# An antibody Fv against a DUF721 domain-containing protein

The target was a DUF721 domain-containing protein from Cytophagales.

Target sequence: MRKKYEENARSGERSLKSAITEMLNTYNLKRKYDAANVIASWEKLMGKTIANRTGKIFVKKQVLFVEIQSAPLKHELNMSKSKILDIFKREFGEGVVDEVIFM

Starting Fv, numbered sequentially along each chain: VH: QVQLQESGPGLVKPSQTLSLTCSFSGFSLSDTSYGVGWIRQPSGKGLEWLAHISSYIGSDYNPSLKSRLTISKDTSKNQVSLKITSVTAADTAVYFCARHEGLIPLFDSWGQGTLVTVSS VL: DIQMTQSTSSLSASVGDRVTITCRASQSVGISLNWYQQKPGKAVKLLIYWTDSLESGVPSRFSGSGSGTDYTLTISSLQQEDFATYFCQQGFFGSSTFGQGTKLEIK

Computed backbone of the complex, before any changes:
């Protein structure tokens, strides 16, 4: 009876730890996939004219960083941040891009 | 090759609703940042932007005319439509549709225009 | 709402002249100022986008400049085919506004 309870408790602990690990792995893969998809979609969403003046693009902790090679364009994009974020929320869902920084 | 063509009624009576259709080819509104806008020109006068629509940006209207305007799209038919309610002689103009791309309404391809006359 | 003013409604010039057409915004419009050409019976043609960028197929004699509220279109050596009406236009998310136009005529 004691061994049966300890074995059941131990089996339950391994089951929970394994499930948590699988959730974390799935979450990490989804975040990497979502980030890559956001980067790959930049030209489609913003247009060729903006994309032609865009340098490096990367995502860190749900912040999209976009290098803009035109200071006047960077200013216009900064004035439109909320509309740009609405486009990304509509296209990729909540929690993928929480902020955009034009550098 | 991008092409846009306006079609409309030619003649509309005052107080009626004017309906215009832009049919286009060489681009799609689905899976793109492209949009279509409407611009009009009364005889001997300048250009007046009316509205534009795209899949990602949505629709925007000229504030002075907004209560009378409705723009809509049919992505599967490559068509954009504009309705103007309660027309008067002041709505007599050549109506153009034009394509834009991205966040800036930069009209890089235009139709030839269609004349609409508002007359009793 | 941003008003675009082209203070000159008509300009007379000769082939070979350098011509400058001006456009003033009621408030700063940044990069999103464009220039269009209209000839009778022809589709409107985009010339200059985002202040100073030349549209594909437009001759290099056309150029644009400006910032803030004051913008110009320059034709460095006027050709016969350049006699037309020229419009400035602004817009970036939301509404778009055209100037009243400047008609360029043969002197």
């Amino acid at each position: 009876m004691r061994k049966k309870y300890e074995e059941n408790a131990r089996s339950g602990e391994r089951s929970l730890k394994s499930a948590i690990t699988e959730m974390l792995n799935t979450y990490n893969l989804k975040r990497k996939y979502d980030a890559a998809n956001v980067i790959a979609s930049w030209e489609k969403l913003m247009g060729k004219t903006i994309a032609n003046r865009t340098g490096k693009i990367f995502v860190k902790k749900q912040v999209l960083f976009v290098e803009i090679q035109s200071a006047p364009l960077k200013h216009e994009l900064n004035m439109s941040k909320s509309k740009i974020l609405d486009i990304f929320k509509r296209e990729f869902g909540e929690g993928v891009v929480d902020e955009v920084i034009f550098m | 090759q991008v092409q846009l063509q306006e079609s409309g009624p030619g003649l509309v009576k005052p107080s009626q609703t004017l309906s215009l259709t832009c049919s286009f080819s060489g681009f799609s509104l689905s899976d793109t940042s492209y949009g279509v806008g409407w611009i009009r020109q009364p005889s001997g006068k300048g250009l007046e932007w009316l509205a534009h629509i795209s899949s990602y940006i949505g629709s925007d209207y000229n504030p002075s005319l907004k209560s009378r305007l409705t723009i809509s799209k049919d992505t599967s038919k490559n068509q954009v439509s504009l309705k103007i309610t309660s027309v008067t002689a002041a709505d007599t103009a050549v109506y153009f549709c034009a394509r834009h791309e991205g966040l800036i309404p930069l009209f890089d391809s235009w139709g030839q225009g269609t004349l609409v006359t508002v007359s009793s | 709402d941003i008003q675009m003013t082209q203070s000159t409604s008509s300009l007379s010039a000769s082939v070979g002249d350098r011509v400058t057409i001006t456009c003033r915004a009621s408030q700063s419009v940044g990069i999103s100022l464009n220039w269009y050409q209209q000839k009778p019976g022809k589709a409107v043609k985009l010339l200059i986008y985002w202040t100073d960028s030349l549209e594909s197929g437009v001759p290099s004699r056309f150029s644009g400049s400006g910032s803030g509220t004051d913008y110009t279109l320059t034709i460095s050596s006027l050709q016969q085919e350049d006699f037309a009406t020229y419009f400035c236009q602004q817009g970036f998310f939301g509404s778009s506004t055209f100037g009243q136009g400047t008609k360029l005529e043969i002197k």

All structures and effects on binding described here were predicted by a model, not measured in a laboratory.

## CDR-L2 and CDR-H3

The first mutant put tyrosine in place of light-chain Trp50, in CDR-L2, and was predicted to destabilize the complex greatly. The tryptophan had rested against target Thr49, Ile50, Arg53 and Leu73, whereas the mutant could not be placed reliably on the target. The smaller ring probably could not cover the same patch.

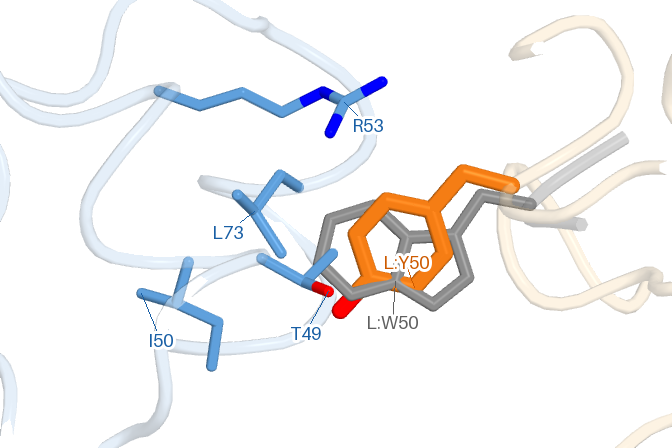
Tyrosine (orange) in place of light-chain Trp50 (gray), with target Thr49, Ile50, Arg53 and Leu73 in blue. These views use one predicted model apiece and draw its polar contacts as dashes; the text counts only contacts that most of the models share.

With tyrosine in place of heavy-chain Glu101, in CDR-H3, predicted affinity decreased sharply from that of the starting design. Glutamate had lain along target Gly47 and Lys48 and hydrogen-bonded to the Lys48 backbone. No dependable binding mode emerged for the mutant, perhaps because a bulky ring could not reproduce that close polar fit.

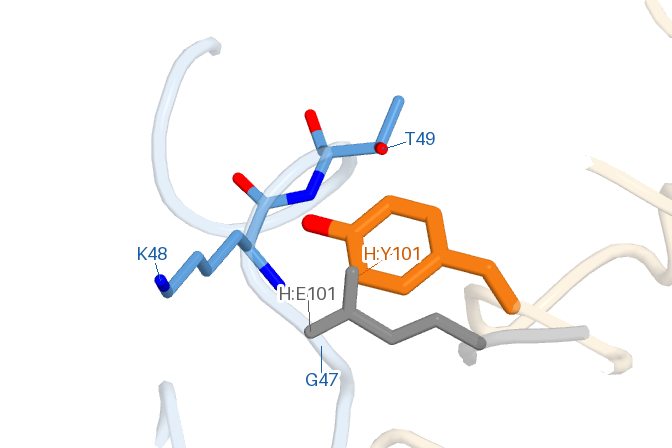
Tyrosine in place of heavy-chain Glu101, overlaid on the earlier design's pose, with target Gly47, Lys48 and Thr49.

Alanine in place of heavy-chain Leu103, also in CDR-H3, was predicted to strengthen binding, and this mutant became the best design so far. Leucine had nestled against target Met46, Ile50 and Ile84, while alanine only grazed Leu45, Met46 and Ile87.

Other heavy-chain contacts shifted. Ile104 now met target Ile50, Ile57 replaced Tyr56 in making a backbone hydrogen bond to target Arg90, Ser33 traded its backbone bond with target Lys44 for packing, and Asp60 lost its salt bridge to target Lys83. The smaller residue may have let the loops settle differently, but these mixed gains and losses did not clearly explain the improvement.

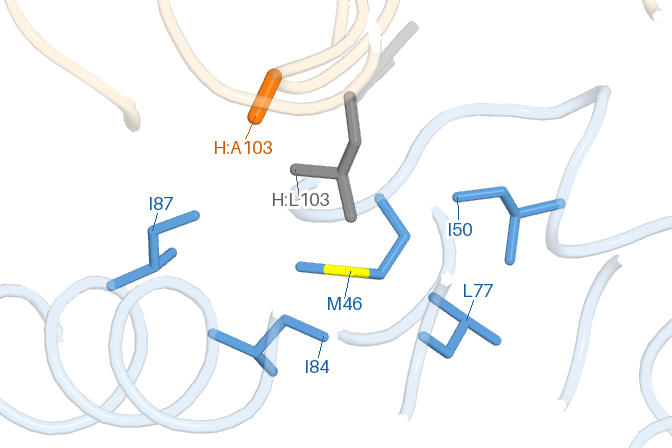
Alanine in place of heavy-chain Leu103, with target Met46, Ile50, Leu77, Ile84 and Ile87.

On that new background, leucine in place of heavy-chain Gly102 was inferior by the score. This CDR-H3 glycine had skimmed target Leu45, Met46 and Gly47. Leucine pressed against Leu45, and heavy-chain Ser33 gained a hydrogen bond to the backbone of target Lys44. Since the added contacts did not help, the loop may have needed glycine's flexibility or small size.

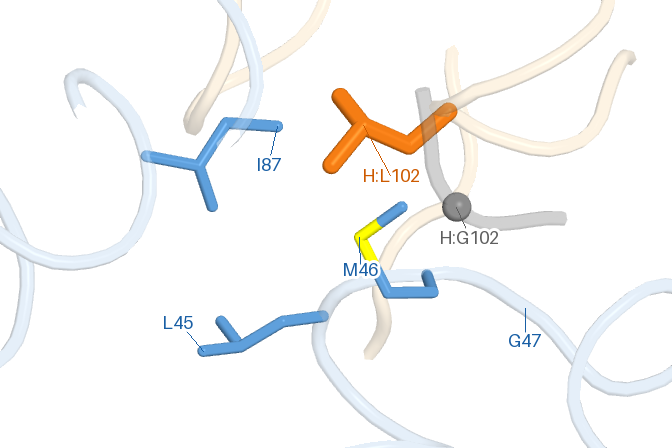
Leucine in place of heavy-chain Gly102, with target Leu45, Met46, Gly47 and Ile87.

## CDR-H2 and the light-chain contacts

Threonine in place of heavy-chain Ser59, in CDR-H2, was predicted to be tolerated, with no real gain, and was not kept. Neither residue made lasting contact with the target, so the extra methyl group presumably had little to act on.

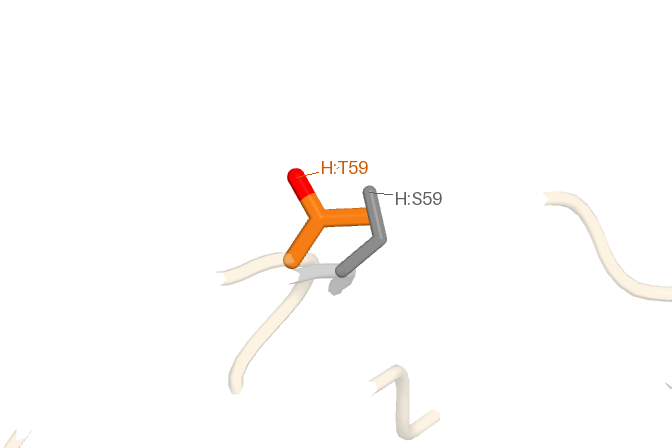
Threonine in place of heavy-chain Ser59, with no target residue near enough to draw.

A double mutant, with glutamate in place of heavy-chain Tyr56 and arginine in place of light-chain Phe92, was predicted to be severely damaging. The CDR-H2 tyrosine had leaned on target Lys44 and Leu45, and the CDR-L3 phenylalanine on target Leu73, Glu76 and Leu77. The mutant's position on the target was uncertain. Charged groups may have suited these partly nonpolar surfaces poorly, but neither change could be blamed alone.

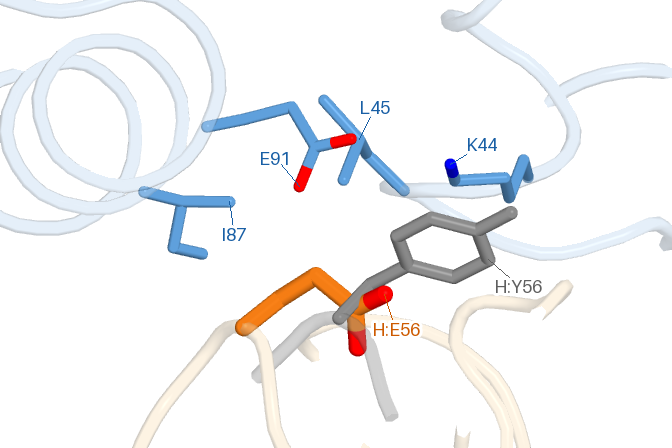
Glutamate in place of heavy-chain Tyr56, with target Lys44, Leu45, Ile87 and Glu91.

Arginine in place of heavy-chain Tyr56, by itself, left predicted affinity about the same. It exchanged tyrosine's packing against target Lys44 and Leu45 for packing and a salt bridge with target Glu91, but brought its positive charge close to Lys44. These effects plausibly cancelled, and tyrosine stayed.

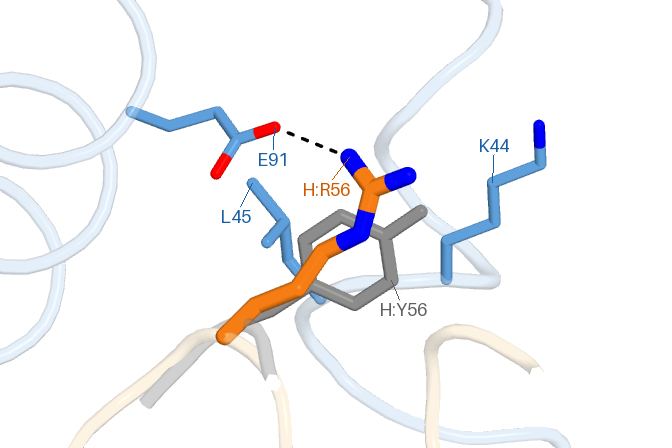
Arginine in place of heavy-chain Tyr56, with target Lys44, Leu45 and Glu91.

Combining tyrosine in place of heavy-chain Glu101 with glycine in place of light-chain Tyr49 was predicted to weaken binding drastically. The changes removed both the glutamate that bonded to the target's Lys48 backbone and a framework ring that lay against target Thr49, and no trustworthy complex resulted. The heavy-chain change had already been very damaging alone, so the cost of the glycine remained unknown.

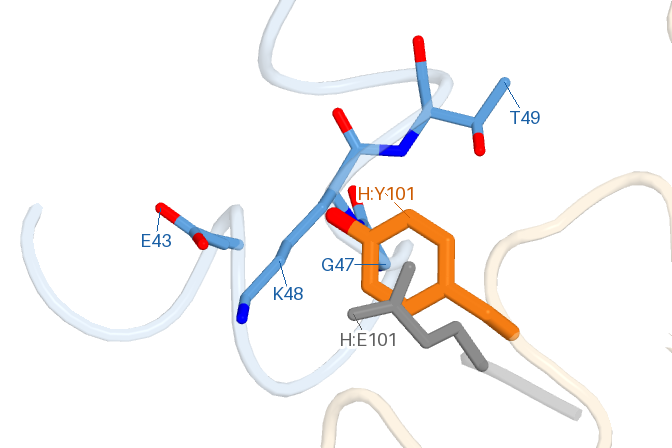
Tyrosine in place of heavy-chain Glu101, superimposed on the earlier design's pose, with target Glu43, Gly47, Lys48 and Thr49.

Tyrosine in place of light-chain Ile31, in CDR-L1, was predicted to destabilize the complex. Isoleucine had fitted against target Pro72 and Glu76, about one helical turn apart, but tyrosine kept only the Pro72 contact. A compact, branched side chain seemed to match this helix face better than a long, flat one.

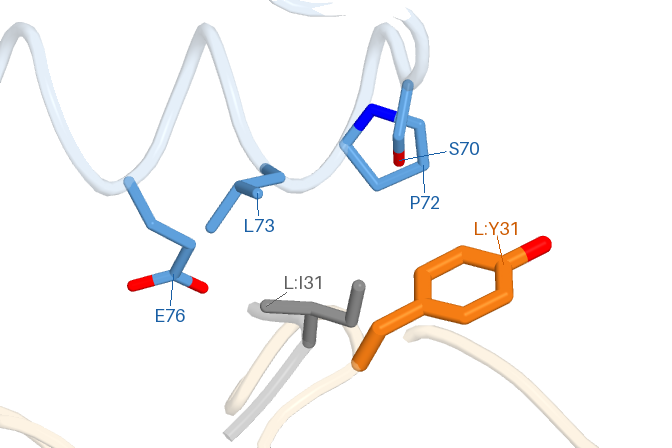
Tyrosine in place of light-chain Ile31, with target Ser70, Pro72, Leu73 and Glu76.

## In and around CDR-H3

With proline in place of heavy-chain Ile104, predicted affinity decreased. Both residues sat against target Ile50, so the contacts did not account for the loss. Proline restricts the backbone and lacks an amide hydrogen, either of which might have disturbed CDR-H3.

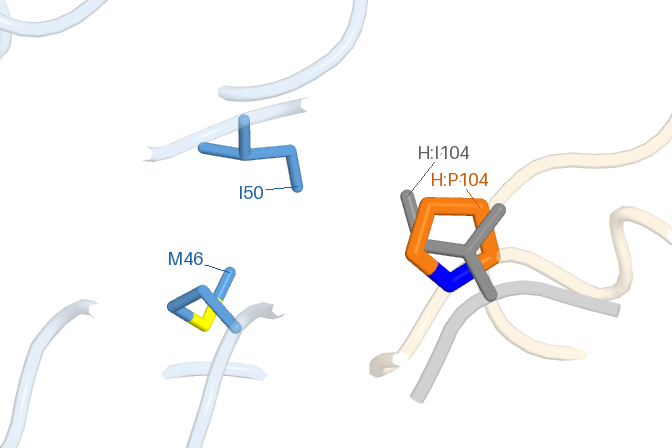
Proline in place of heavy-chain Ile104, with target Met46 and Ile50.

The next mutant carried methionine in place of heavy-chain Ile57 and tryptophan in place of heavy-chain Glu101, and was far inferior by the score. Ile57 had bonded through its backbone to target Arg90, and Glu101 to the backbone of target Lys48. The model found no convincing arrangement for the mutant. This fitted the earlier trouble with a ring at position 101, although methionine might also have contributed.

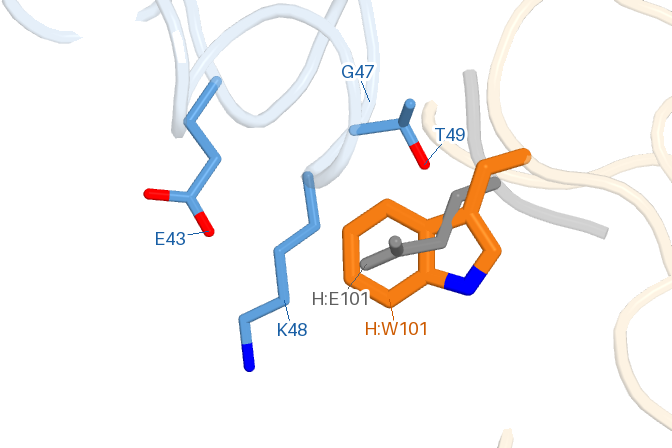
Tryptophan in place of heavy-chain Glu101, with target Glu43, Gly47, Lys48 and Thr49.

Phenylalanine in place of heavy-chain Leu106 was predicted to stabilize the complex, and it joined Ala103 in the best design so far. Leucine had only brushed target Thr49, whereas the ring settled against it. Heavy-chain Ala103 gained packing and a backbone-to-backbone hydrogen bond with target Met46, and heavy-chain Tyr56 recovered its backbone bond to target Arg90.

In exchange, heavy-chain Ser33 lost its packing against target Lys44, as did light-chain Phe92 against target Leu73 and Leu77. The larger side chain probably filled space beside Thr49 and helped seat CDR-H3.

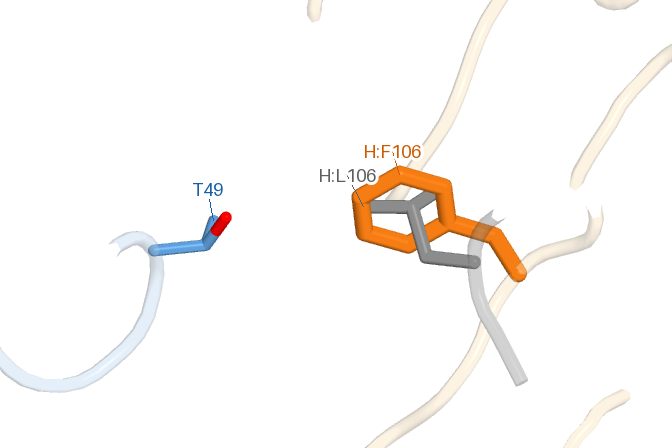
Phenylalanine in place of heavy-chain Leu106, with target Thr49.

## Loops across both chains

Threonine in place of light-chain Phe92 was predicted to be roughly neutral and was not carried forward. By then the CDR-L3 ring rested on target Ser80, and threonine made no persistent contact. The Ser80 contact therefore appeared to contribute little.

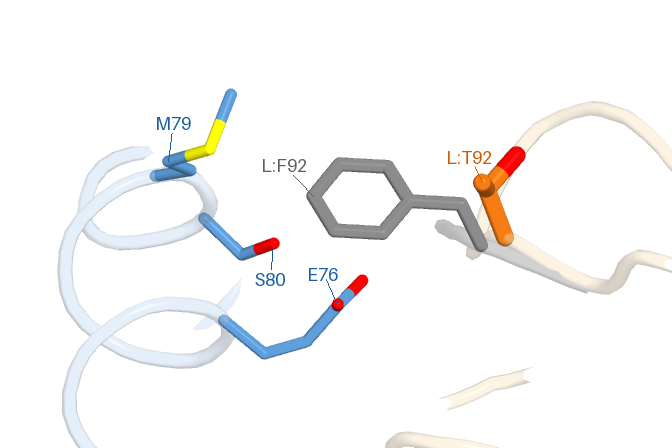
Threonine in place of light-chain Phe92, with target Glu76, Met79 and Ser80.

Leucine in place of heavy-chain Ala103, together with asparagine in place of light-chain Ser53, was predicted to be advantageous, and both entered the best design so far. The restored leucine kept the backbone bond and packing with target Met46 and also reached Ile84. In CDR-L2, asparagine hydrogen-bonded to target Arg53, which serine had scarcely reached in the preceding design. Heavy-chain Tyr56 gained contact with target Glu91, while heavy-chain Ile104 lost contact with target Leu77.

Either change, or both, could have produced the gain. Because alanine had outperformed leucine earlier, the preference at position 103 may have depended on its neighbours, or asparagine may have outweighed a cost of leucine.

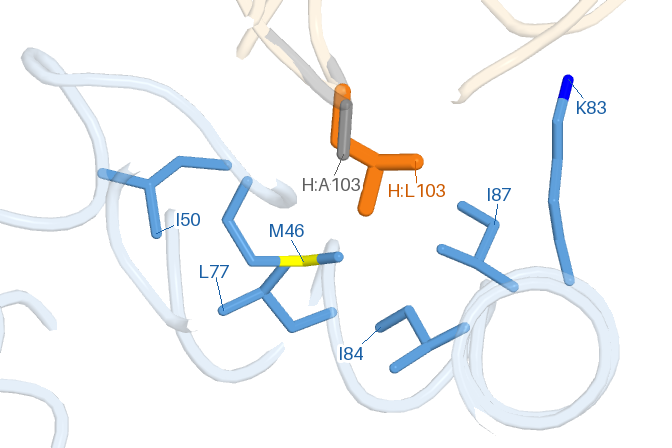
Leucine in place of heavy-chain Ala103, with target Met46, Ile50, Leu77, Lys83, Ile84 and Ile87.

Tryptophan in place of heavy-chain Tyr34, in CDR-H1, was predicted to weaken binding. Tyrosine had made glancing contact with target Lys48, and tryptophan held no steady contact at all. So small a loss hardly explained the result, though the larger ring may have fitted poorly within the antibody.

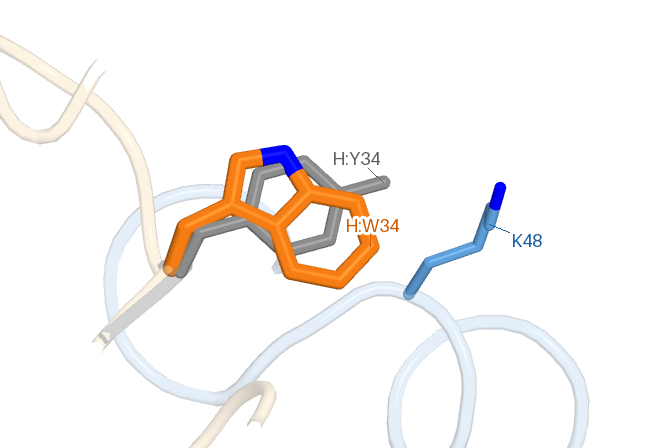
Tryptophan in place of heavy-chain Tyr34, with target Lys48.

## The whole interface

The best design overall differed from the start only by phenylalanine in place of heavy-chain Leu106 and asparagine in place of light-chain Ser53. It was far superior to the start by the score, and its interface was modelled with confidence.

Final sequence: VH: QVQLQESGPGLVKPSQTLSLTCSFSGFSLSDTSYGVGWIRQPSGKGLEWLAHISSYIGSDYNPSLKSRLTISKDTSKNQVSLKITSVTAADTAVYFCARHEGLIPFFDSWGQGTLVTVSS VL: DIQMTQSTSSLSASVGDRVTITCRASQSVGISLNWYQQKPGKAVKLLIYWTDNLESGVPSRFSGSGSGTDYTLTISSLQQEDFATYFCQQGFFGSSTFGQGTKLEIK

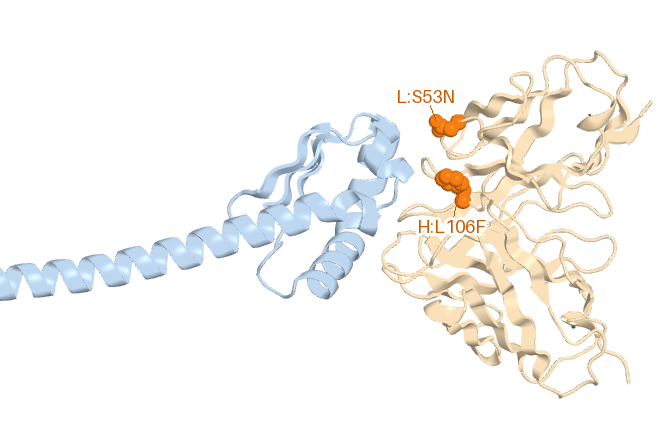
The final complex, with the target pale blue, the binder pale orange and the side chains that differ from the start as orange spheres.

The predictions favored a binder that gripped the target from Met46 to Arg53 with both chains. In the heavy chain, this meant glutamate at 101 to hydrogen-bond with target Thr49 and the Lys48 backbone, glycine at 102, isoleucine at 104 against target Ile50, and phenylalanine at 106 against Thr49. Either alanine or leucine at 103 could make the backbone bond to target Met46. In the light chain, the favored design had a broad tryptophan ring at 50, tyrosine at 49 against target Thr49, and asparagine at 53 bonded to target Arg53, although that change was never tested alone.

Farther out, the predictions preferred isoleucine to tyrosine at light-chain 31 and accepted tyrosine or arginine at heavy-chain 56. Heavy-chain 59 and light-chain 92 both tolerated threonine. The strongest warnings were against an aromatic residue at heavy-chain 101, a smaller ring at light-chain 50, and the pairing of heavy-chain Glu56 with light-chain Arg92. Added bulk at heavy-chain 34 or 102 and proline at heavy-chain 104 were also disfavored.